# Varying a nanobody against a bacterial plasmid stabilization protein

The target, a bacterial plasmid stabilization protein: MRMIELLDAAEEDLARGAAFYASQSPGLGEYFLDALFSDIDSLLLYAGVHEEHHGFHRLLSRRFPFAIYYRADDEIIRVYAILDCRQAPGPLATRLSIPDE

The starting nanobody, numbered sequentially along its chain: QVQLQESGGGLVQAGGSLRLSCTTSGWTFRYHIQSWFRQAPGEEREFVGEISKDGSSTRYADSVKGRFTISRDNAKNTFYLQMNSLKTEDTAVYYCAREKLLGPYSSDPEDLGPWGQGTQVTVSS

Computed backbone of the complex, before any changes:
């Protein structure tokens, strides 16, 4: 069974989303986190089947307007970013294309 | 961004007990494995123990097994280190830390952070 790893930037993305939704209503930040973890857990079954964007697979959250960007090999699924779909695409390319050069 | 605040340290005689607390800010507390580390003067920071996300399991360094107990209260964003049968070699600054939300977990302090200021425990003979 493959392991799922959230990279640091993706952990920050989740915290930012949770803080945003918590500001909207009590309990909504926690609901956001539970929903996003359920989406992430689905990768144990479905990693690799999602459409690719800029060399990453994109999983769309069922319950929130967020996209989960990941790569997978036979042993590990790495989540690089968890981004609000309502944001402009430019920041997405910057986030996912951070090169060493 | 995430702030970790250790408290409860002090001076205690060998054989005595102390309870340390760690409070954290942040939205993801109950989704992290939480751990305690310590650093004696001139030494590297070393693993003391960890507690699972729901508090159902714990793991300890051999040097503290049977004497230290970690617990957590997810409703209060707080976890604890109960230290019993203290020895002079337990003298150190104690730090709390958390593991990644998901991923390979590590007892290596270089893989962890952010770190708080720690709380001093001094065990006199």

All structures and effects on binding described here were predicted by computer rather than measured.

## Step 1: R30N and Y31I

The paired CDR1 mutations R30N and Y31I were strongly disfavored by the calculation. The binder's Arg30 had formed salt bridges with target Glu30 and Asp34, while its Tyr31 lay against target Leu33 and Phe37 and hydrogen-bonded to Asp34. The variant could not be placed reliably, and the effects of the mutations could not be separated. The starting design was retained.

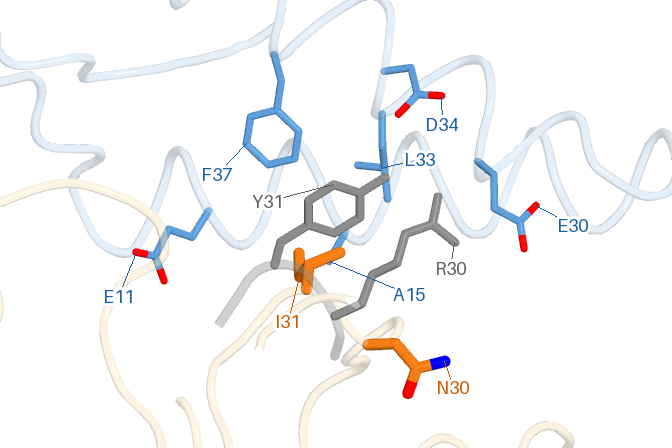
R30N and Y31I near target Glu30, Leu33, Asp34 and Phe37, with old side chains in gray, new ones in orange and target residues in blue. These views use one predicted model apiece and draw its polar contacts as dashes; the discussion ignores those that don't recur across predictions.

## Step 2: P104L

With P104L in CDR3, the modelled interface improved greatly. Proline had touched target Met3 and Glu5, whereas leucine touched only Met3, so the local contacts did not explain the gain.

Removing the rigid proline may have let the binder settle differently. Its Trp27 gained contact with target Ala15 and Leu33, and its Gln1 backbone hydrogen-bonded to target Glu12. Meanwhile, its Thr28 left target Leu33, and its Lys100 lost bonds to target Asp8 and the Leu6 backbone. This variant became the best design so far.

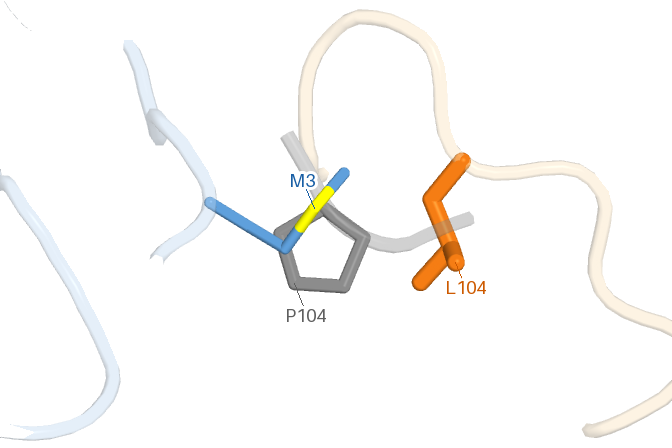
P104L beside target Met3, with the old binder laid onto the new pose.

## Step 3: Y31L

Y31L was expected to give a much weaker binder and was discarded. Leucine still reached target Phe37, but lost tyrosine's contact with Leu33 and its hydrogen bonds to the side chain and backbone of Asp34. This helical patch appeared to suit a large nonpolar ring with a polar tip.

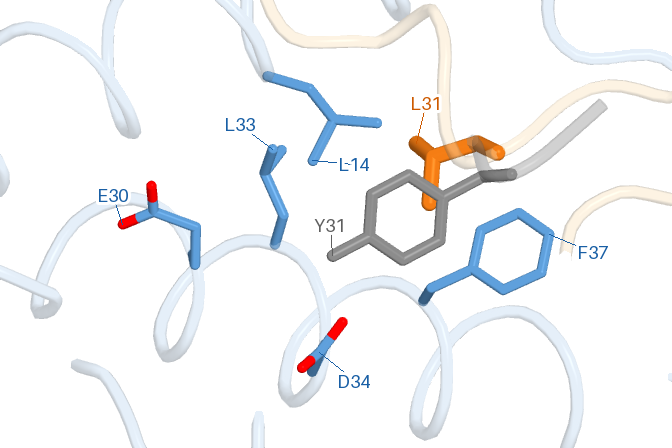
Y31L with target Leu33, Asp34 and Phe37.

## Step 4: L101Y

The calculation favored L101Y in CDR3, and the mutation was carried forward. Both leucine and tyrosine rested on Met3, Glu5 and Ile76 in the target's strands. Since the partners were unchanged, the broader aromatic ring may simply have covered them better.

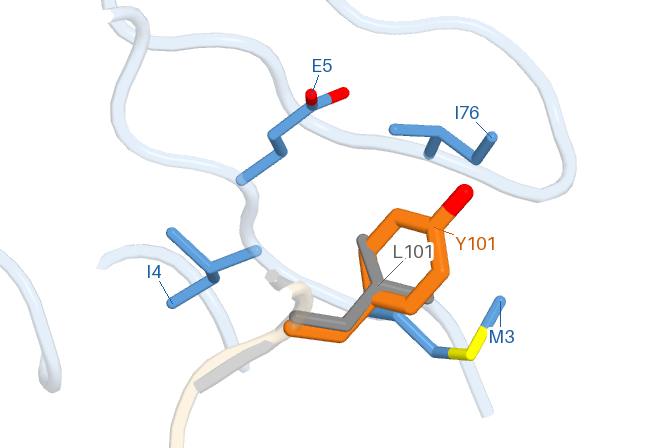
L101Y against target Met3, Glu5 and Ile76.

## Step 5: Y31L and Y101P

Combining Y31L with Y101P made the modelled interface deteriorate sharply, and neither was kept. The binder's Tyr31 had engaged target Leu33, Asp34 and Phe37, and its Tyr101 had covered target Met3, Glu5 and Ile76. No dependable binding arrangement emerged, plausibly because the hold on both helix and strands was disturbed at once.

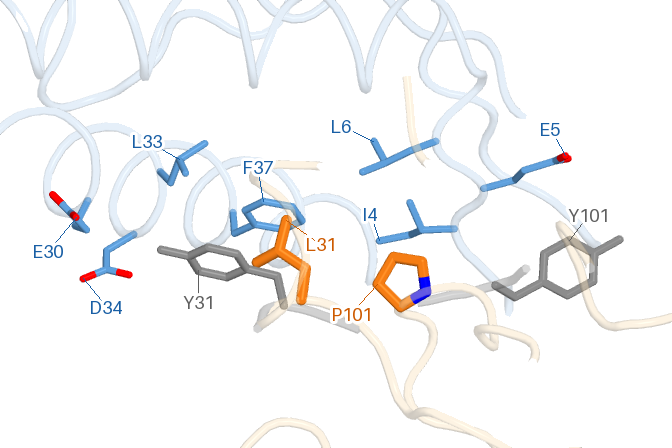
Y31L and Y101P laid onto the earlier design's pose, near target Glu5, Leu33, Asp34 and Phe37.

## Step 6: K100R

K100R in CDR3 left predicted binding essentially unchanged, so lysine stayed. Both side chains lay against target Glu5, and arginine added a salt bridge to it. Such a bridge may bring little net benefit, because charged groups must shed water to pair.

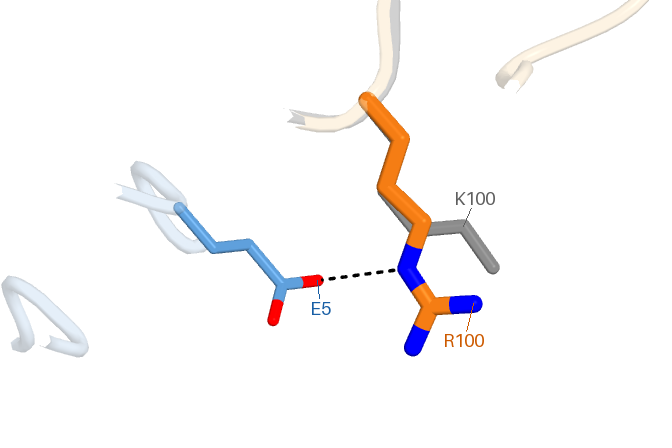
K100R next to target Glu5.

## Step 7: T28I

T28I in CDR1 was disfavored by the calculation and set aside. Threonine had hydrogen-bonded to target Glu11 and touched Phe37; isoleucine touched both but had no hydroxyl to offer. The binder's His32 also lost its hydrogen bond to target Glu11, among other shifts, suggesting that this carboxylate was left short of polar partners.

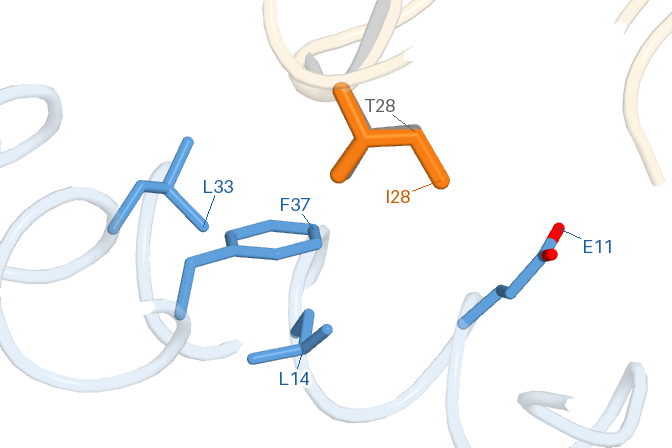
T28I among target Glu11, Leu14, Leu33 and Phe37.

## Step 8: L104V and L112Y

The CDR3 mutations L104V and L112Y together improved the modelled interface, giving a new best design so far. Valine at binder position 104 contacted target Met3 as leucine had, and neither residue at position 112 made a lasting contact with the target. The contacts did not explain the gain, and neither mutation could be credited alone.

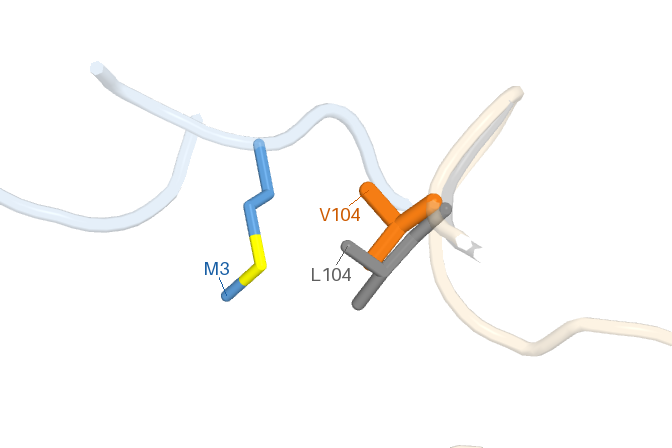
L104V beside target Met3.

## Step 9: K100N

The K100N variant was expected to be a weaker binder and was dropped. Lysine had lain along target Glu5, whereas asparagine only grazed Ile4, Glu5 and Leu6. Given that arginine had been tolerated, this position seemed to benefit from length, positive charge or both.

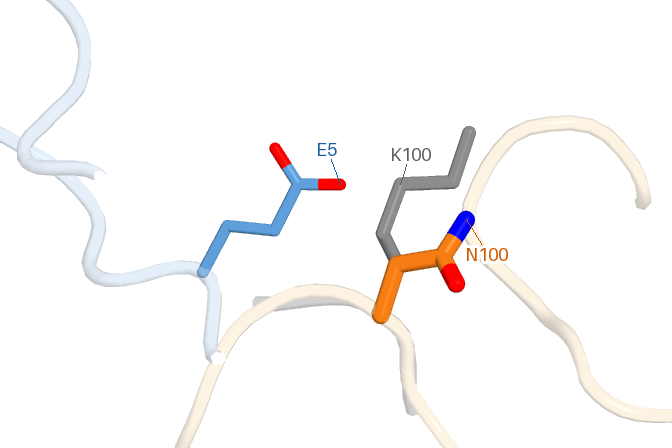
K100N near target Glu5.

## Step 10: T28I and Y31T

The calculation strongly disfavored T28I with Y31T, and the pair was rejected. The binder's Ile28 touched target Glu11, Leu33 and Phe37 but lacked threonine's hydrogen bond to Glu11. Its short Thr31 reached only target Phe37, giving up Leu33 and the bonds to Asp34. New packing elsewhere in CDR1 apparently could not make up for these losses.

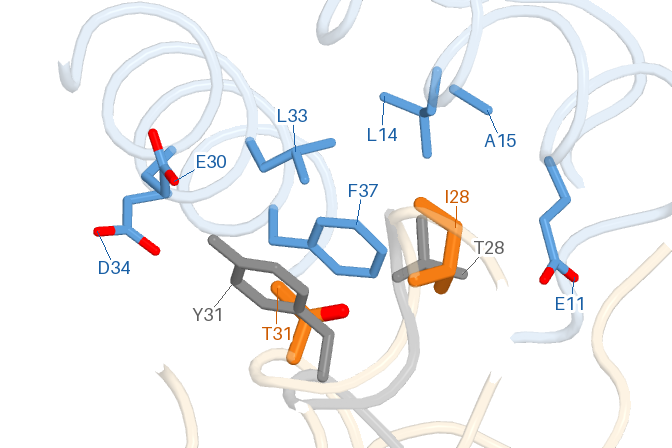
T28I and Y31T facing target Glu11, Leu33, Asp34 and Phe37.

## Step 11: Y31R

With Y31R the modelled interface deteriorated, so tyrosine remained. Arginine preserved contact with target Leu33 and Phe37 and formed salt bridges with Glu30 and Asp34. However, the binder's neighboring Arg30 switched its bridge from target Asp34 to Glu30. The adjacent arginines may have competed for partners, or a flexible chain may have fitted less well than a ring.

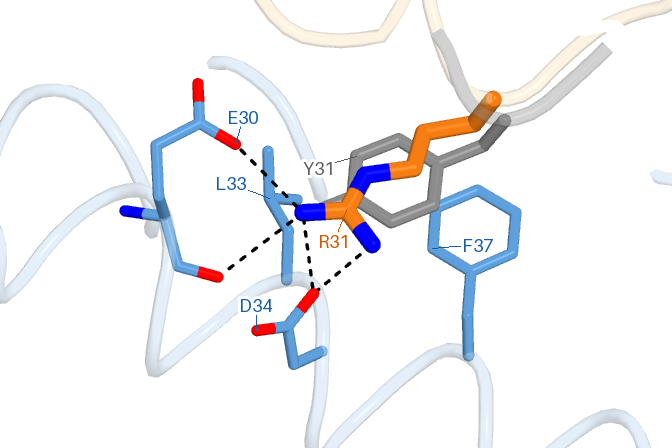
Y31R with target Glu30, Leu33, Asp34 and Phe37.

## Step 12: H32L and R98N

H32L in CDR1 and R98N in CDR3 were together expected to give a far weaker binder and were not adopted. Both original residues had engaged target Glu11, histidine through a hydrogen bond and arginine through a salt bridge. The variant had no trustworthy placement on the target, consistent with an important role for this polar cluster.

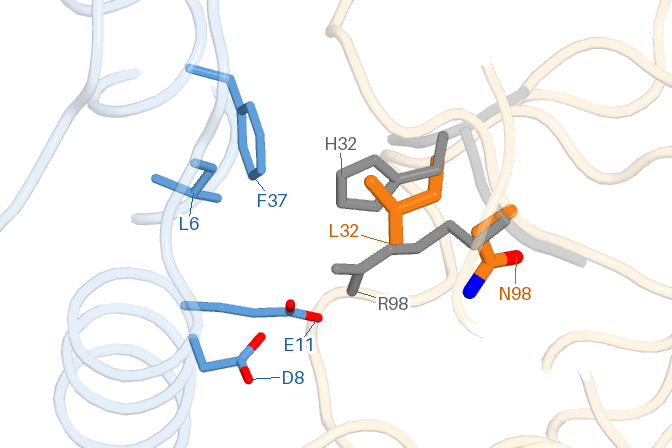
H32L and R98N near target Leu6, Asp8, Glu11 and Phe37.

## Step 13: L102V

L102V in CDR3 was disfavored by the calculation, and leucine was retained. Valine kept the backbone-to-backbone hydrogen bond with target Ile4 and the packing against Ile4 and Leu6, but no longer reached Phe37. Leucine's extra carbon probably allowed it to span the gap between the target's strand and helix.

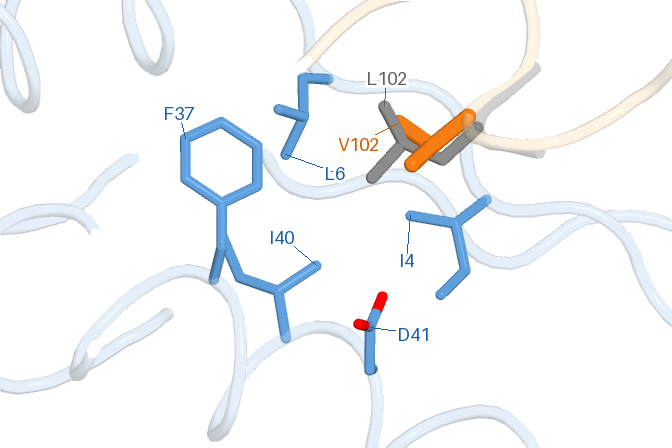
L102V among target Ile4, Leu6 and Phe37.

## Step 14: R98D

The modelled interface deteriorated markedly with R98D, which was discarded. Arginine had rested against target Glu11 and formed a salt bridge with it, whereas aspartate found no stable partner on the target. Reversing the charge probably replaced attraction with repulsion.

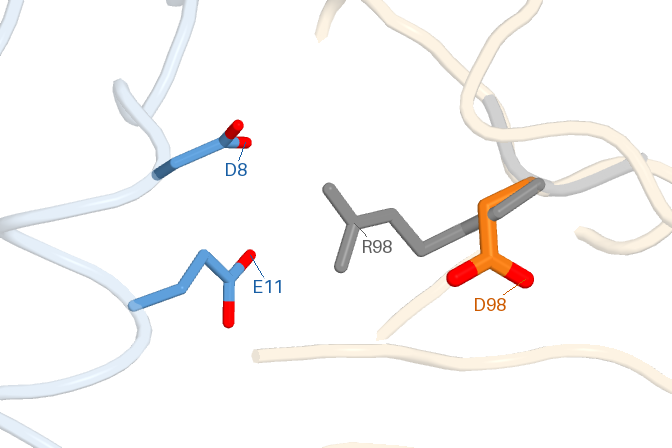
R98D near target Asp8 and Glu11.

## Step 15: T28V and Y101R

T28V with Y101R was heavily disfavored by the calculation and was not kept. The binder's Val28 could not supply threonine's hydrogen bond to target Glu11. Its Arg101 gained a salt bridge with target Glu5, but lost Met3 and came close to the like charge of target Arg78. Either mutation could have contributed.

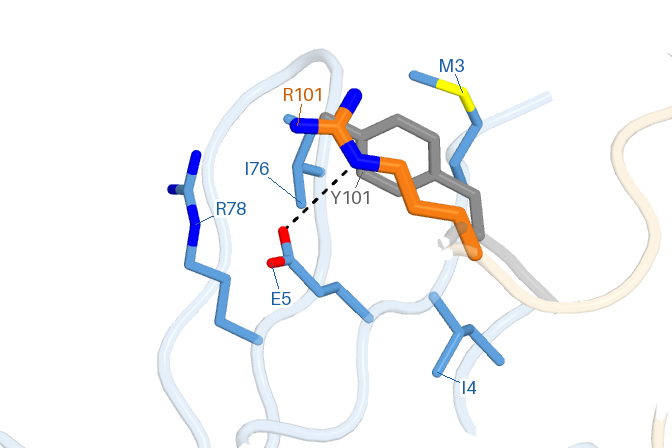
Y101R with target Met3, Glu5, Ile76 and Arg78.

## Step 16: T28V and Y101Q

Pairing T28V with Y101Q was expected to yield a much weaker binder, leaving the best design so far unchanged. Valine again lacked the hydrogen bond to target Glu11, while glutamine touched target Met3 but not Glu5 or Ile76. A large penalty thus arose even without an added positive charge, although it could not be assigned to one mutation.

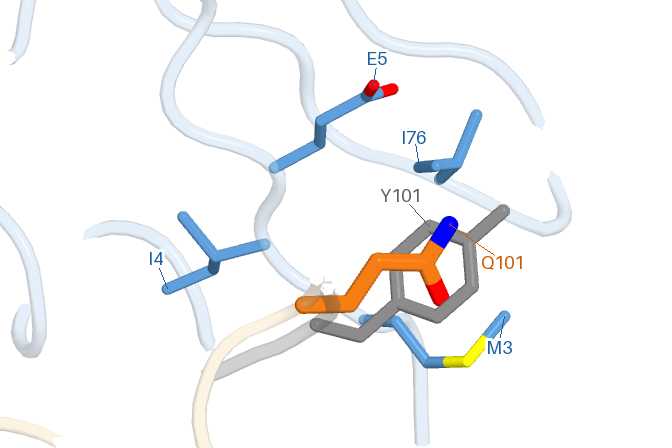
Y101Q with target Met3, Glu5 and Ile76.

## Step 17: R98G

R98G was disfavored by the calculation, so arginine stayed. Lacking a side chain, glycine lost both the packing and the salt bridge with target Glu11. The penalty was smaller than for aspartate, supporting the inference that losing the bridge was costly and introducing a negative charge cost more.

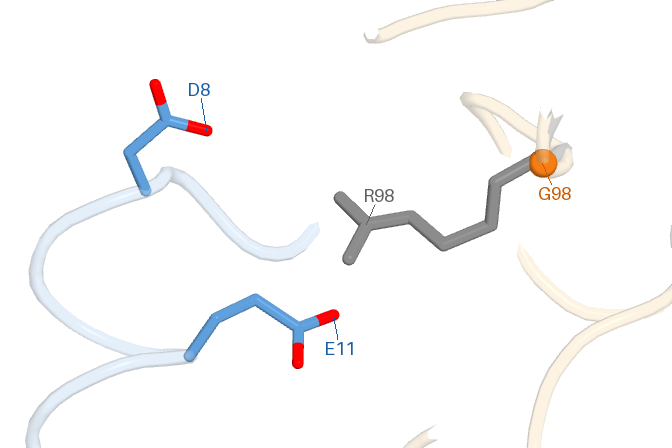
R98G near target Asp8 and Glu11.

## Step 18: Y101G

Y101G caused the modelled interface to deteriorate severely and was rejected. Where tyrosine had covered target Met3, Glu5 and Ile76, glycine merely brushed Met3 and Ile4. The binder's Arg98 and Lys100 also lost their packing against target Glu11 and Glu5, respectively, suggesting that tyrosine had helped to hold CDR3 in position.

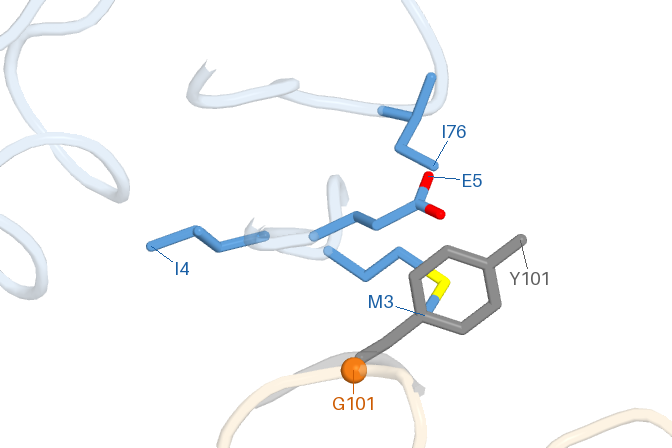
Y101G with target Met3, Ile4, Glu5 and Ile76.

## Step 19: Y31L

Y31L, now made in the design from step 8, was expected to give a weaker binder and was not retained. Leucine touched target Leu33 and Phe37 but lacked tyrosine's hydrogen bonds to Asp34. Keeping the Leu33 contact may explain why the penalty was milder than in step 3.

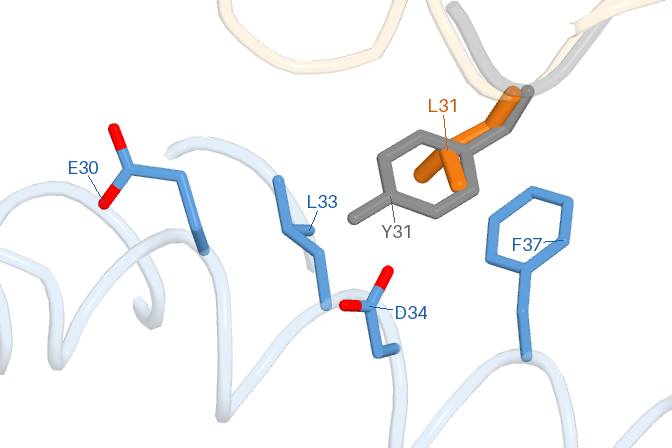
Y31L beside target Glu30, Leu33, Asp34 and Phe37.

## The final design

The best design overall came from step 8 and was strongly favored by the calculation over the start. It differed from the start by L101Y, P104V (by way of leucine) and L112Y, all in CDR3.

Final sequence: QVQLQESGGGLVQAGGSLRLSCTTSGWTFRYHIQSWFRQAPGEEREFVGEISKDGSSTRYADSVKGRFTISRDNAKNTFYLQMNSLKTEDTAVYYCAREKYLGVYSSDPEDYGPWGQGTQVTVSS

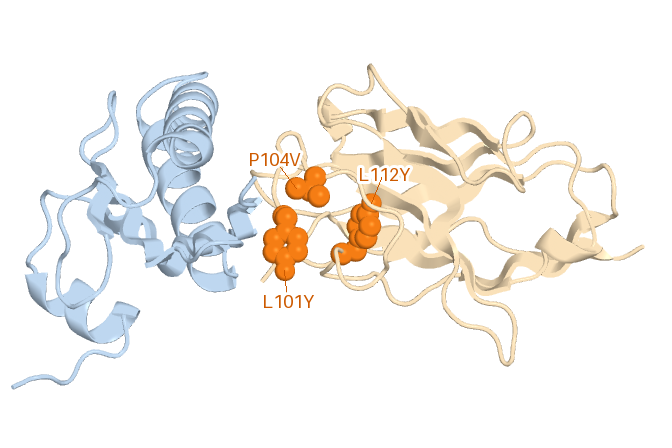
The final complex, with the target in pale blue, the binder in pale orange and side chains that differ from the start as orange spheres.

## What this target wants from a binder

On the target's helices, the predictions favored nonpolar packing combined with polar partners for the acidic residues. The binder's Tyr31 did both jobs, covering target Leu33 and Phe37 while bonding to Asp34, and neither leucine nor arginine matched it. Target Glu11 was best served by the binder's Thr28 hydroxyl and positively charged Arg98, accompanied by His32. The binder's Arg30 paired with target Asp34, and its Trp27 covered target Ala15, Ala18, Ala19, Ala22 and Leu33, although no step isolated the contributions of binder positions 27, 30 or 32.

On the target's strands, the predictions favored a broad aromatic residue at binder position 101, over target Met3, Glu5 and Ile76, and a leucine at 102, long enough to reach from target Ile4 and Leu6 to Phe37. Binder position 100 suited a long, positive side chain beside target Glu5, and position 104 suited an aliphatic residue rather than proline against target Met3.

The predictions argued against taking polar partners away from target Glu11 and Asp34, placing a negative charge at binder position 98, or shortening the side chains at positions 31, 100, 101 and 102. A new salt bridge was not in itself enough to improve predicted binding.